# Reshaping a minibinder against a mycobacterial glyoxalase

The surface covered on this Mycobacterium glyoxalase ran along a beta-strand edge, across neighbouring arginine-rich strands and out to the C-terminal tail. A 67-residue minibinder paired its first strand with that edge and laid a helix over the arginines.

Target sequence: MLTHSLLELTLLVNDVEESAAFSRAIGIALFNDDPQGRPQSADGHIGKTSTVLQLFPAGNRPTTRVQLGFRVTDVATVAAELTRLGIEYEIPGVRRLRTRDPNGNRVHLTDVIG

Starting binder: MDENMTLEEFLEEIAEDFIEYVEETGEKVMFMLHYFEIKGKEYRLTGLLETFESGEQILNTNLKEIV

Structure prediction before any mutation:
Amino acid sequence: MLTHSLLELTLLVNDVEESAAFSRAIGIALFNDDPQGRPQSADGHIGKTSTVLQLFPAGNRPTTRVQLGFRVTDVATVAAELTRLGIEYEIPGVRRLRTRDPNGNRVHLTDVIG
Amino acid sequence: MDENMTLEEFLEEIAEDFIEYVEETGEKVMFMLHYFEIKGKEYRLTGLLETFESGEQILNTNLKEIV
Repeated sequence: MLTHSLLELTLLVNDVEESAAFSRAIGIALFNDDPQGRPQSADGHIGKTSTVLQLFPAGNRPTTRVQLGFRVTDVATVAAELTRLGIEYEIPGVRRLRTRDPNGNRVHLTDVIG
Repeated sequence: MDENMTLEEFLEEIAEDFIEYVEETGEKVMFMLHYFEIKGKEYRLTGLLETFESGEQILNTNLKEIV
């Protein structure tokens, strides 16, 4: 098998800083330390995978439309952070959380089921 | 409750929510990507929902256990 994994997931977003705050709230550490003063994007690894999440301004293009599910360490911790940020979410069951990112994309989070 | 949720039940919930989301947006084509763990096994689910001019919808999914 020649393919290993998804290397990069890029989302076109309305506001990179707003989407970055959401991503951090669900546990994705993003980096935007560009010494050339390029603050219009953010990227970082998703969990312990090599997959990079990249946020790019959509400009006059449509924002990315997708449904995403992430495994997180602790749904309760994420819920507390989303509450602090004023972001709505649902708890459909033990260790599960559903929310929307700042561009309306459906996001599912789970820690461990079963 | 969730302690007894089967993989099949979880997949059905994801798919139902995905179809609902796609209908809400009005998009003709949408992709989904989920990573999750159930009963000690990790999975990756990908899916593509297509809505044709006839109104027919086809959801194609691929489930892979991550070892």

Nothing was measured: the structures were computed, and every binding outcome was inferred from them. Each candidate was built from, and compared with, the best design so far, called the incumbent.

## Candidate 1: L33Y+E42K

L33Y+E42K was predicted to impair binding severely. The binder's L33 had paired its backbone with target Q67 and G69, while its E42 formed a salt bridge with target R71. The variant could not be placed reliably. Tyrosine may have crowded the strand pairing, or lysine may have repelled the arginine.

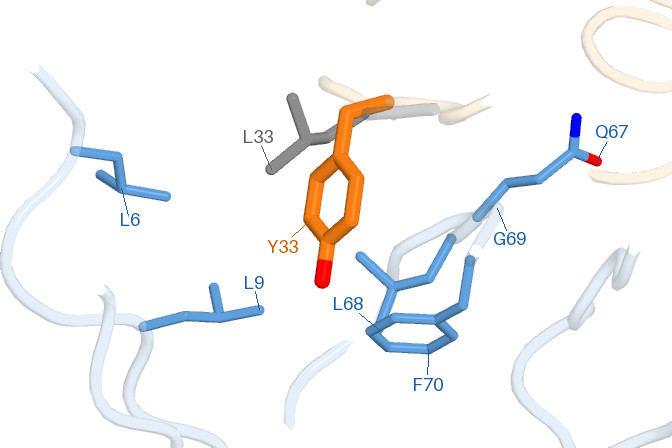
L33Y overlaid on the earlier pose near target L6, L9 and Q67–F70, with the old side chain gray, the new one orange and target residues blue. Throughout, dashed lines are the polar contacts of just the one model drawn; a bond that most other predictions lack is treated as absent in the text.

## Candidate 2: E3G+K39S

E3G+K39S outperformed the starting design in silico and became the incumbent. Both binder positions lay in loops. Position 3 only grazed the target before and after, while S39 kept the lysine's backbone hydrogen bond with target I113 but lost contact with G114. Binder Y21 traded a hydrogen bond to target N105 for one to the R106 backbone. Neither replacement clearly explained the gain.

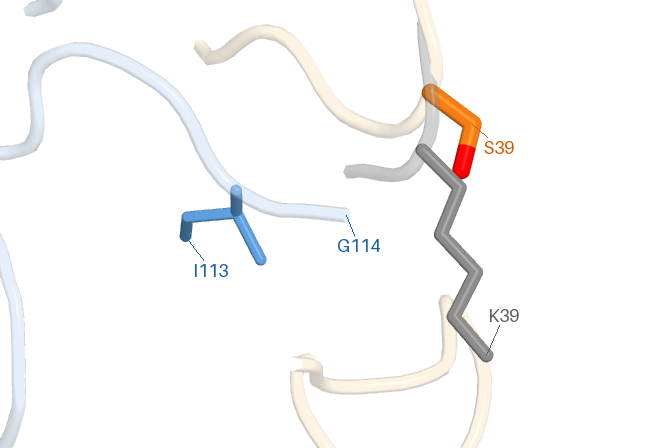
K39S beside target I113 and G114.

## Candidate 3: K64M+V67Q

K64M+V67Q was predicted to improve binding and was carried forward. Neither binder position, 64 in the third strand or 67 at the chain's end, touched the target consistently before or after, so contacts did not account for the result.

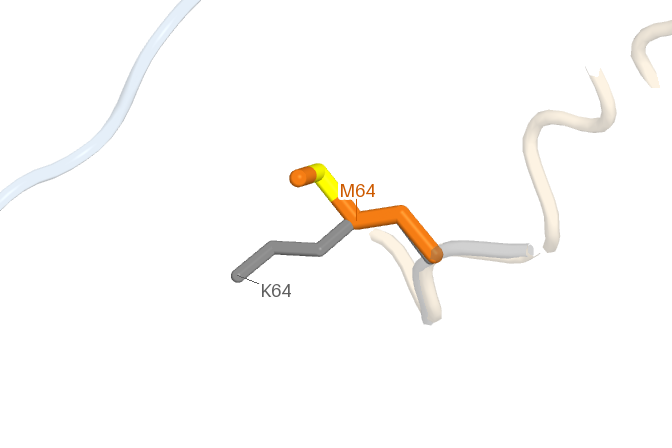
K64M, with no target residue near enough to draw.

## Candidate 4: Y21N+H34R

With Y21N+H34R, the design badly underperformed in silico. The binder's helical Y21 had rested against target R100, N105 and R106 and hydrogen-bonded to the G104 and R106 backbone. Its H34, on the pairing strand, had hydrogen-bonded to target Q67 and nestled against L68, G69 and H108. Both rings were gone, and no dependable pose emerged.

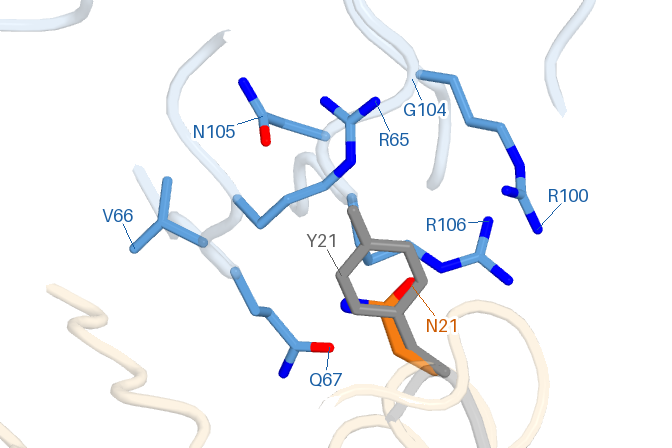
Y21N overlaid on the earlier pose near target R100, G104, N105 and R106.

## Candidate 5: D17W+H34M

A steep loss of binding was predicted for D17W+H34M, and its placement was uncertain. Binder D17, on the helix, had formed a salt bridge with target R98 and touched H108. Tryptophan offered bulk without the charge, while methionine could not reproduce binder H34's polar ring beside target Q67. Either could have been responsible.

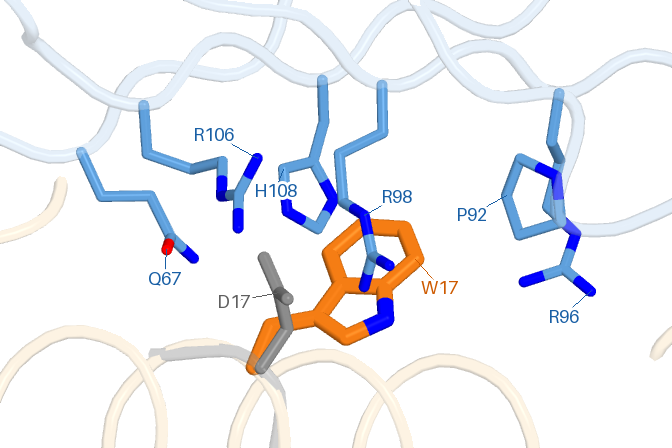
D17W overlaid on the earlier pose near target R96, R98, R106 and H108.

## Candidate 6: F18L+E42D

F18L+E42D underperformed the incumbent by a wide margin in silico. Leucine on the binder's helix still touched target Q67 and added a backbone hydrogen bond to it. The shorter D42 kept its salt bridge to target R71 but lost the one to K48. Binder Y21 also lost its bond to the R106 backbone, suggesting that the helix had settled differently.

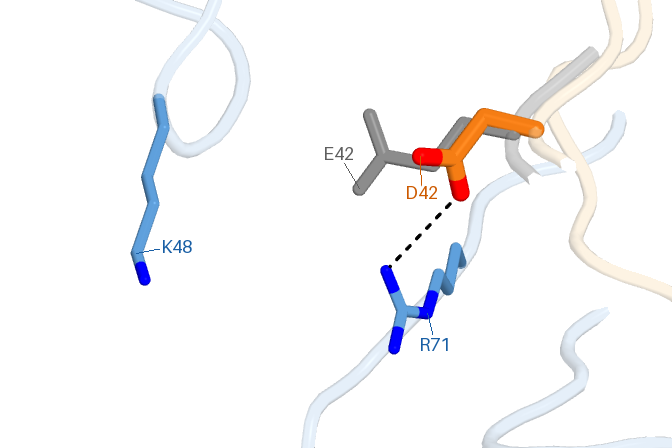
E42D with target K48 and R71.

## Candidate 7: E13D+F18V

E13D+F18V was predicted to impair binding greatly. The binder's helical D13 retained the salt bridge to target R96, and V18 still touched Q67. However, binder Y21 again lost its bond to the R106 backbone, and binder Y35 lost target T49 and T51. The phenylalanine at 18 may have served as a spacer that positioned the helix.

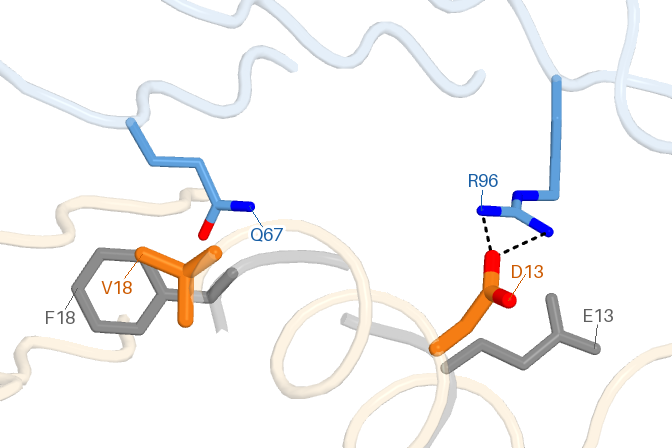
E13D+F18V beside target R96 and Q67.

## Candidate 8: L33F+Y35H

In silico, L33F+Y35H underperformed the incumbent. Both binder positions kept their strand pairing, and F33 reached target L68 as well as L6. The smaller H35, however, gave up the tyrosine's contacts with target I46 and T49 and its hydrogen bond to T51, plausibly the costlier change.

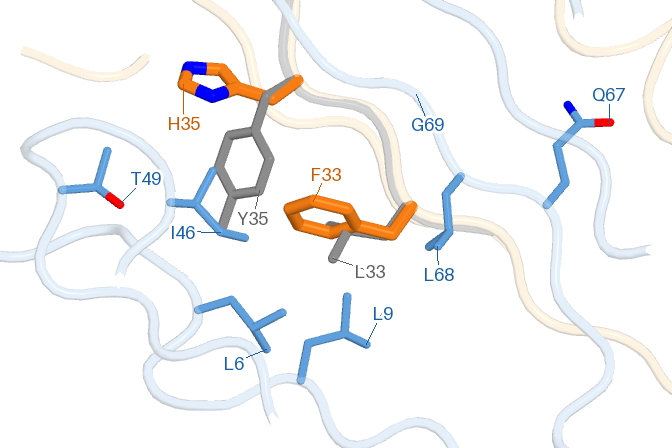
L33F+Y35H near target L6, I46, T49 and L68.

## Candidate 9: Y21F+E24D

Y21F+E24D brought a large predicted impairment of binding. On the binder's helix, D24 kept the salt bridge to target R100, and F21 still lay against R100, N105 and R106. Lacking a hydroxyl, though, it no longer hydrogen-bonded to the target's G104 and R106 backbone. That implicated the hydroxyl, although the shorter acid could have contributed.

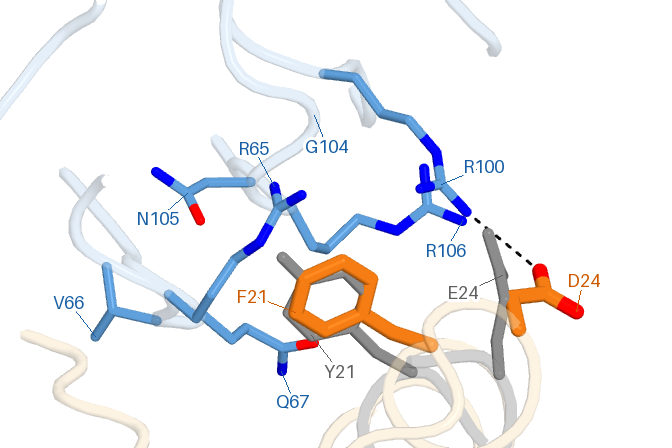
Y21F+E24D near target R100, G104, N105 and R106.

## Candidate 10: L33H+R44M

L33H+R44M heavily underperformed in silico, yielding no trustworthy pose. Binder L33 had leaned on target L6, whereas R44, in the binder's second strand, had only brushed H4, S5 and L6. A polar histidine in that greasy spot seemed the likelier problem.

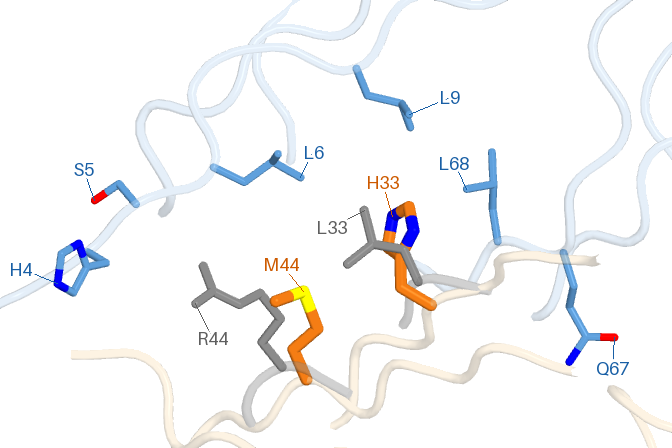
L33H+R44M overlaid on the earlier pose near target H4, S5, L6 and L9.

## Candidate 11: D17E+Y21E

D17E+Y21E was predicted to impair binding sharply, and its position on the target was unresolved. Binder residue 17 stayed acidic but lengthened, possibly misaligning it with target R98. Glutamate at 21 suited the nearby arginines in charge, but could not supply the tyrosine's flat surface or donate its hydrogen bond.

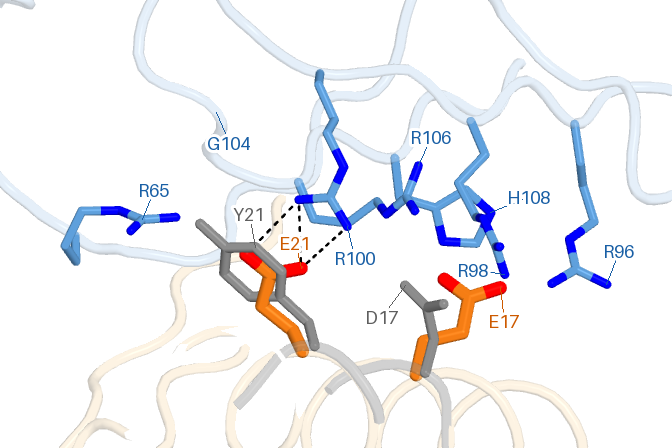
D17E+Y21E near target R98, R100, G104, R106 and H108.

## Candidate 12: F18L+H34A

F18L+H34A underperformed drastically in silico and could not be positioned with confidence. Alanine removed the binder ring that had fitted among target Q67, L68, G69 and H108. Because the F18L-containing candidate 6 had retained a pose, H34A probably added damage of its own.

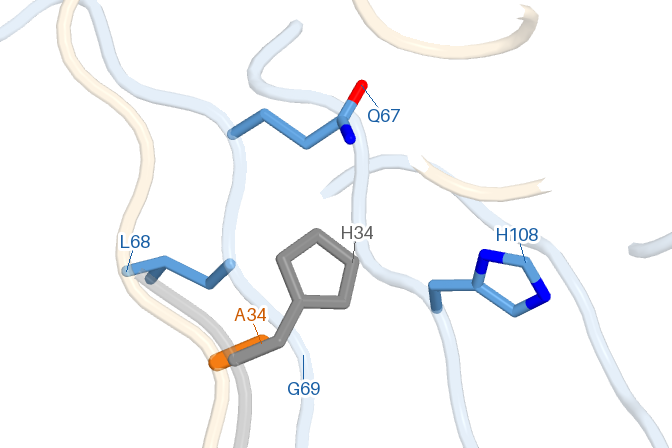
H34A beside target Q67, L68, G69 and H108.

## Candidate 13: I38F+E50K

Binding was predicted to improve with I38F+E50K, which became the incumbent. At the end of the binder's pairing strand, isoleucine had touched target I113; the broader phenylalanine covered G114 too. That coverage may have helped, though binder position 50, with no lasting target contact either way, could have acted indirectly. Binder E42 lost its salt bridge to target K48, suggesting that this bridge was dispensable.

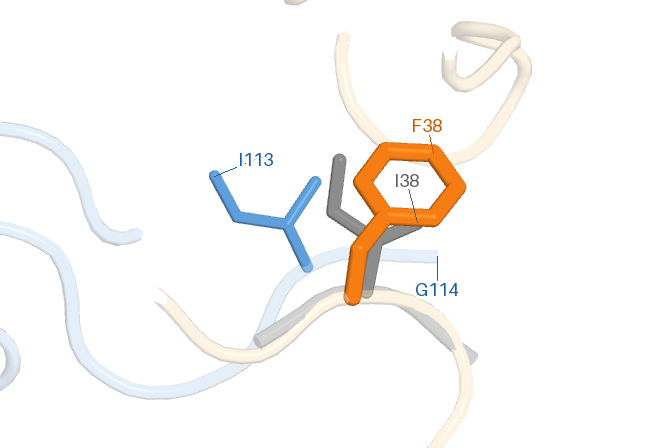
I38F against target I113 and G114.

## Candidate 14: E13Q+Y21H

E13Q+Y21H was predicted to impair binding profoundly and gave no reliable arrangement. Glutamine removed the charge with which binder E13 had engaged target R96. Histidine kept a ring at binder position 21, but perhaps lacked the reach to hydrogen-bond with the target backbone at G104 and R106.

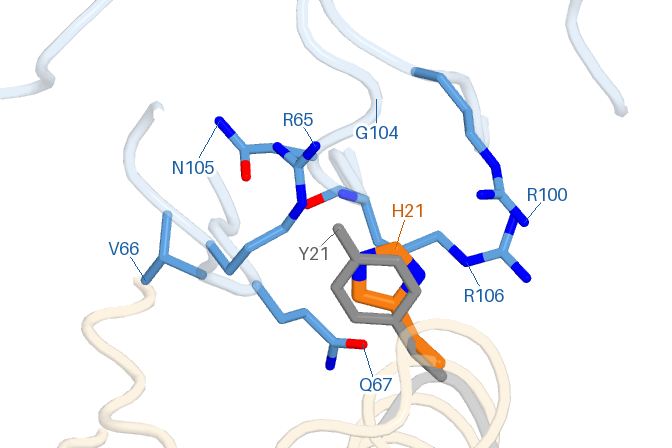
Y21H overlaid on the earlier pose near target G104, N105 and R106.

## Candidate 15: F10H+E13L

The F10H+E13L variant underperformed in silico. On the binder's helix, F10 had spanned target R96, T110 and I113; histidine hydrogen-bonded to R96 and kept I113 but lost T110. L13 touched R96 without a salt bridge. New bonds from binder D17 to target R106 and H108 apparently did not compensate.

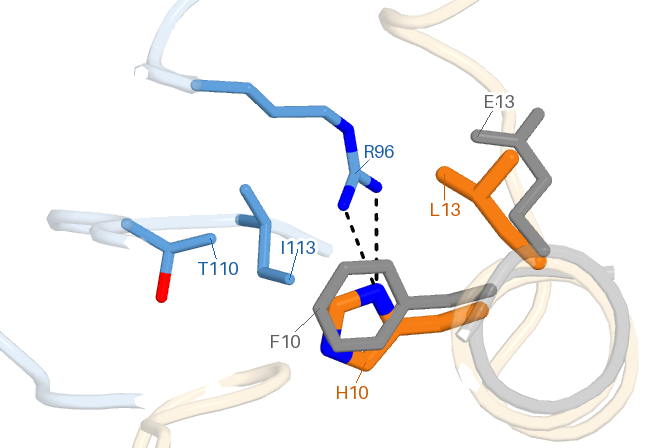
F10H+E13L with target R96, T110 and I113.

## Candidate 16: H34R+S39K

For H34R+S39K, the prediction was greatly impaired binding, with no credible pose. Binder S39 had contacted target I113 and G114, but the starting design had accommodated lysine there. Suspicion therefore fell on H34R, whose long, charged side chain probably fitted poorly between target Q67 and H108.

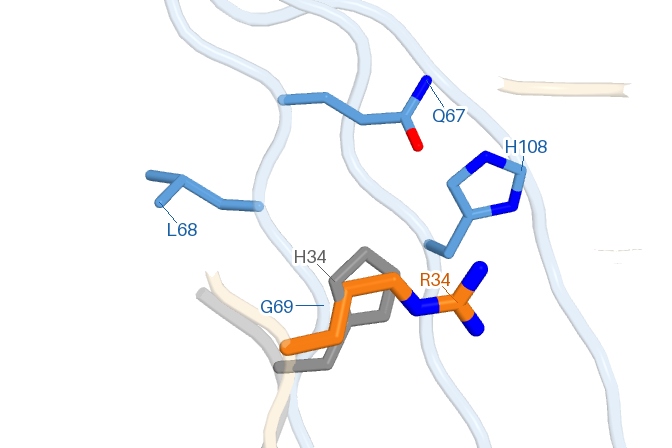
H34R overlaid on the earlier pose near target Q67, L68, G69 and H108.

## Candidate 17: E13M+Y35Q

E13M+Y35Q underperformed the incumbent in silico. Binder M13 touched target R96 but could not form a salt bridge. Binder Q35 preserved backbone pairing with target G69 and R71 while losing I46, T49 and T51. As in candidate 8, strand pairing alone did not seem to replace the tyrosine's contribution.

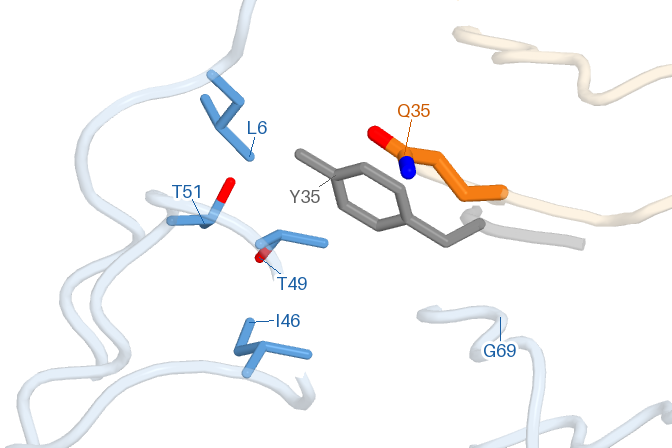
Y35Q near target I46, T49 and T51.

## The final design

Candidate 13 was the overall best, carrying E3G+I38F+K39S+E50K+K64M+V67Q. It far outperformed the starting design in silico, and its interface was predicted with confidence.

Final binder: MDGNMTLEEFLEEIAEDFIEYVEETGEKVMFMLHYFEFSGKEYRLTGLLKTFESGEQILNTNLMEIQ

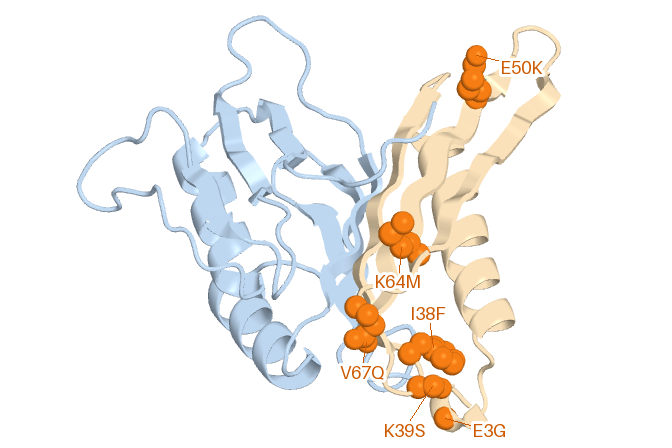
The final complex, with the target pale blue, the binder pale orange and side chains differing from the start shown as orange spheres.

## What this target wants

The predictions favored a binder strand paired through its backbone with target Q67, G69, R71 and I113. Along it, they favored leucine at 33 against target L6, compact histidine at 34 between Q67 and H108, and tyrosine at 35 reaching I46, T49 and T51. Binder E37 met target R71, and phenylalanine at 38 covered the tail.

On the binder's helix, the favored pattern combined rings and acids: F10 over target T110 and I113, F18 against Q67, and Y21 hydrogen-bonded to the G104 and R106 backbone. Binder E13, D17 and E24 matched target R96, R98 and R100, respectively.

The predictions argued against replacing binder Y21 or H34, shrinking F18 or Y35, putting polar rings at 10 or 33, and neutralizing the helix acids. Gains came instead from the margins and from positions away from the interface. Because every replacement arrived with a partner, these single-position preferences remained inferences.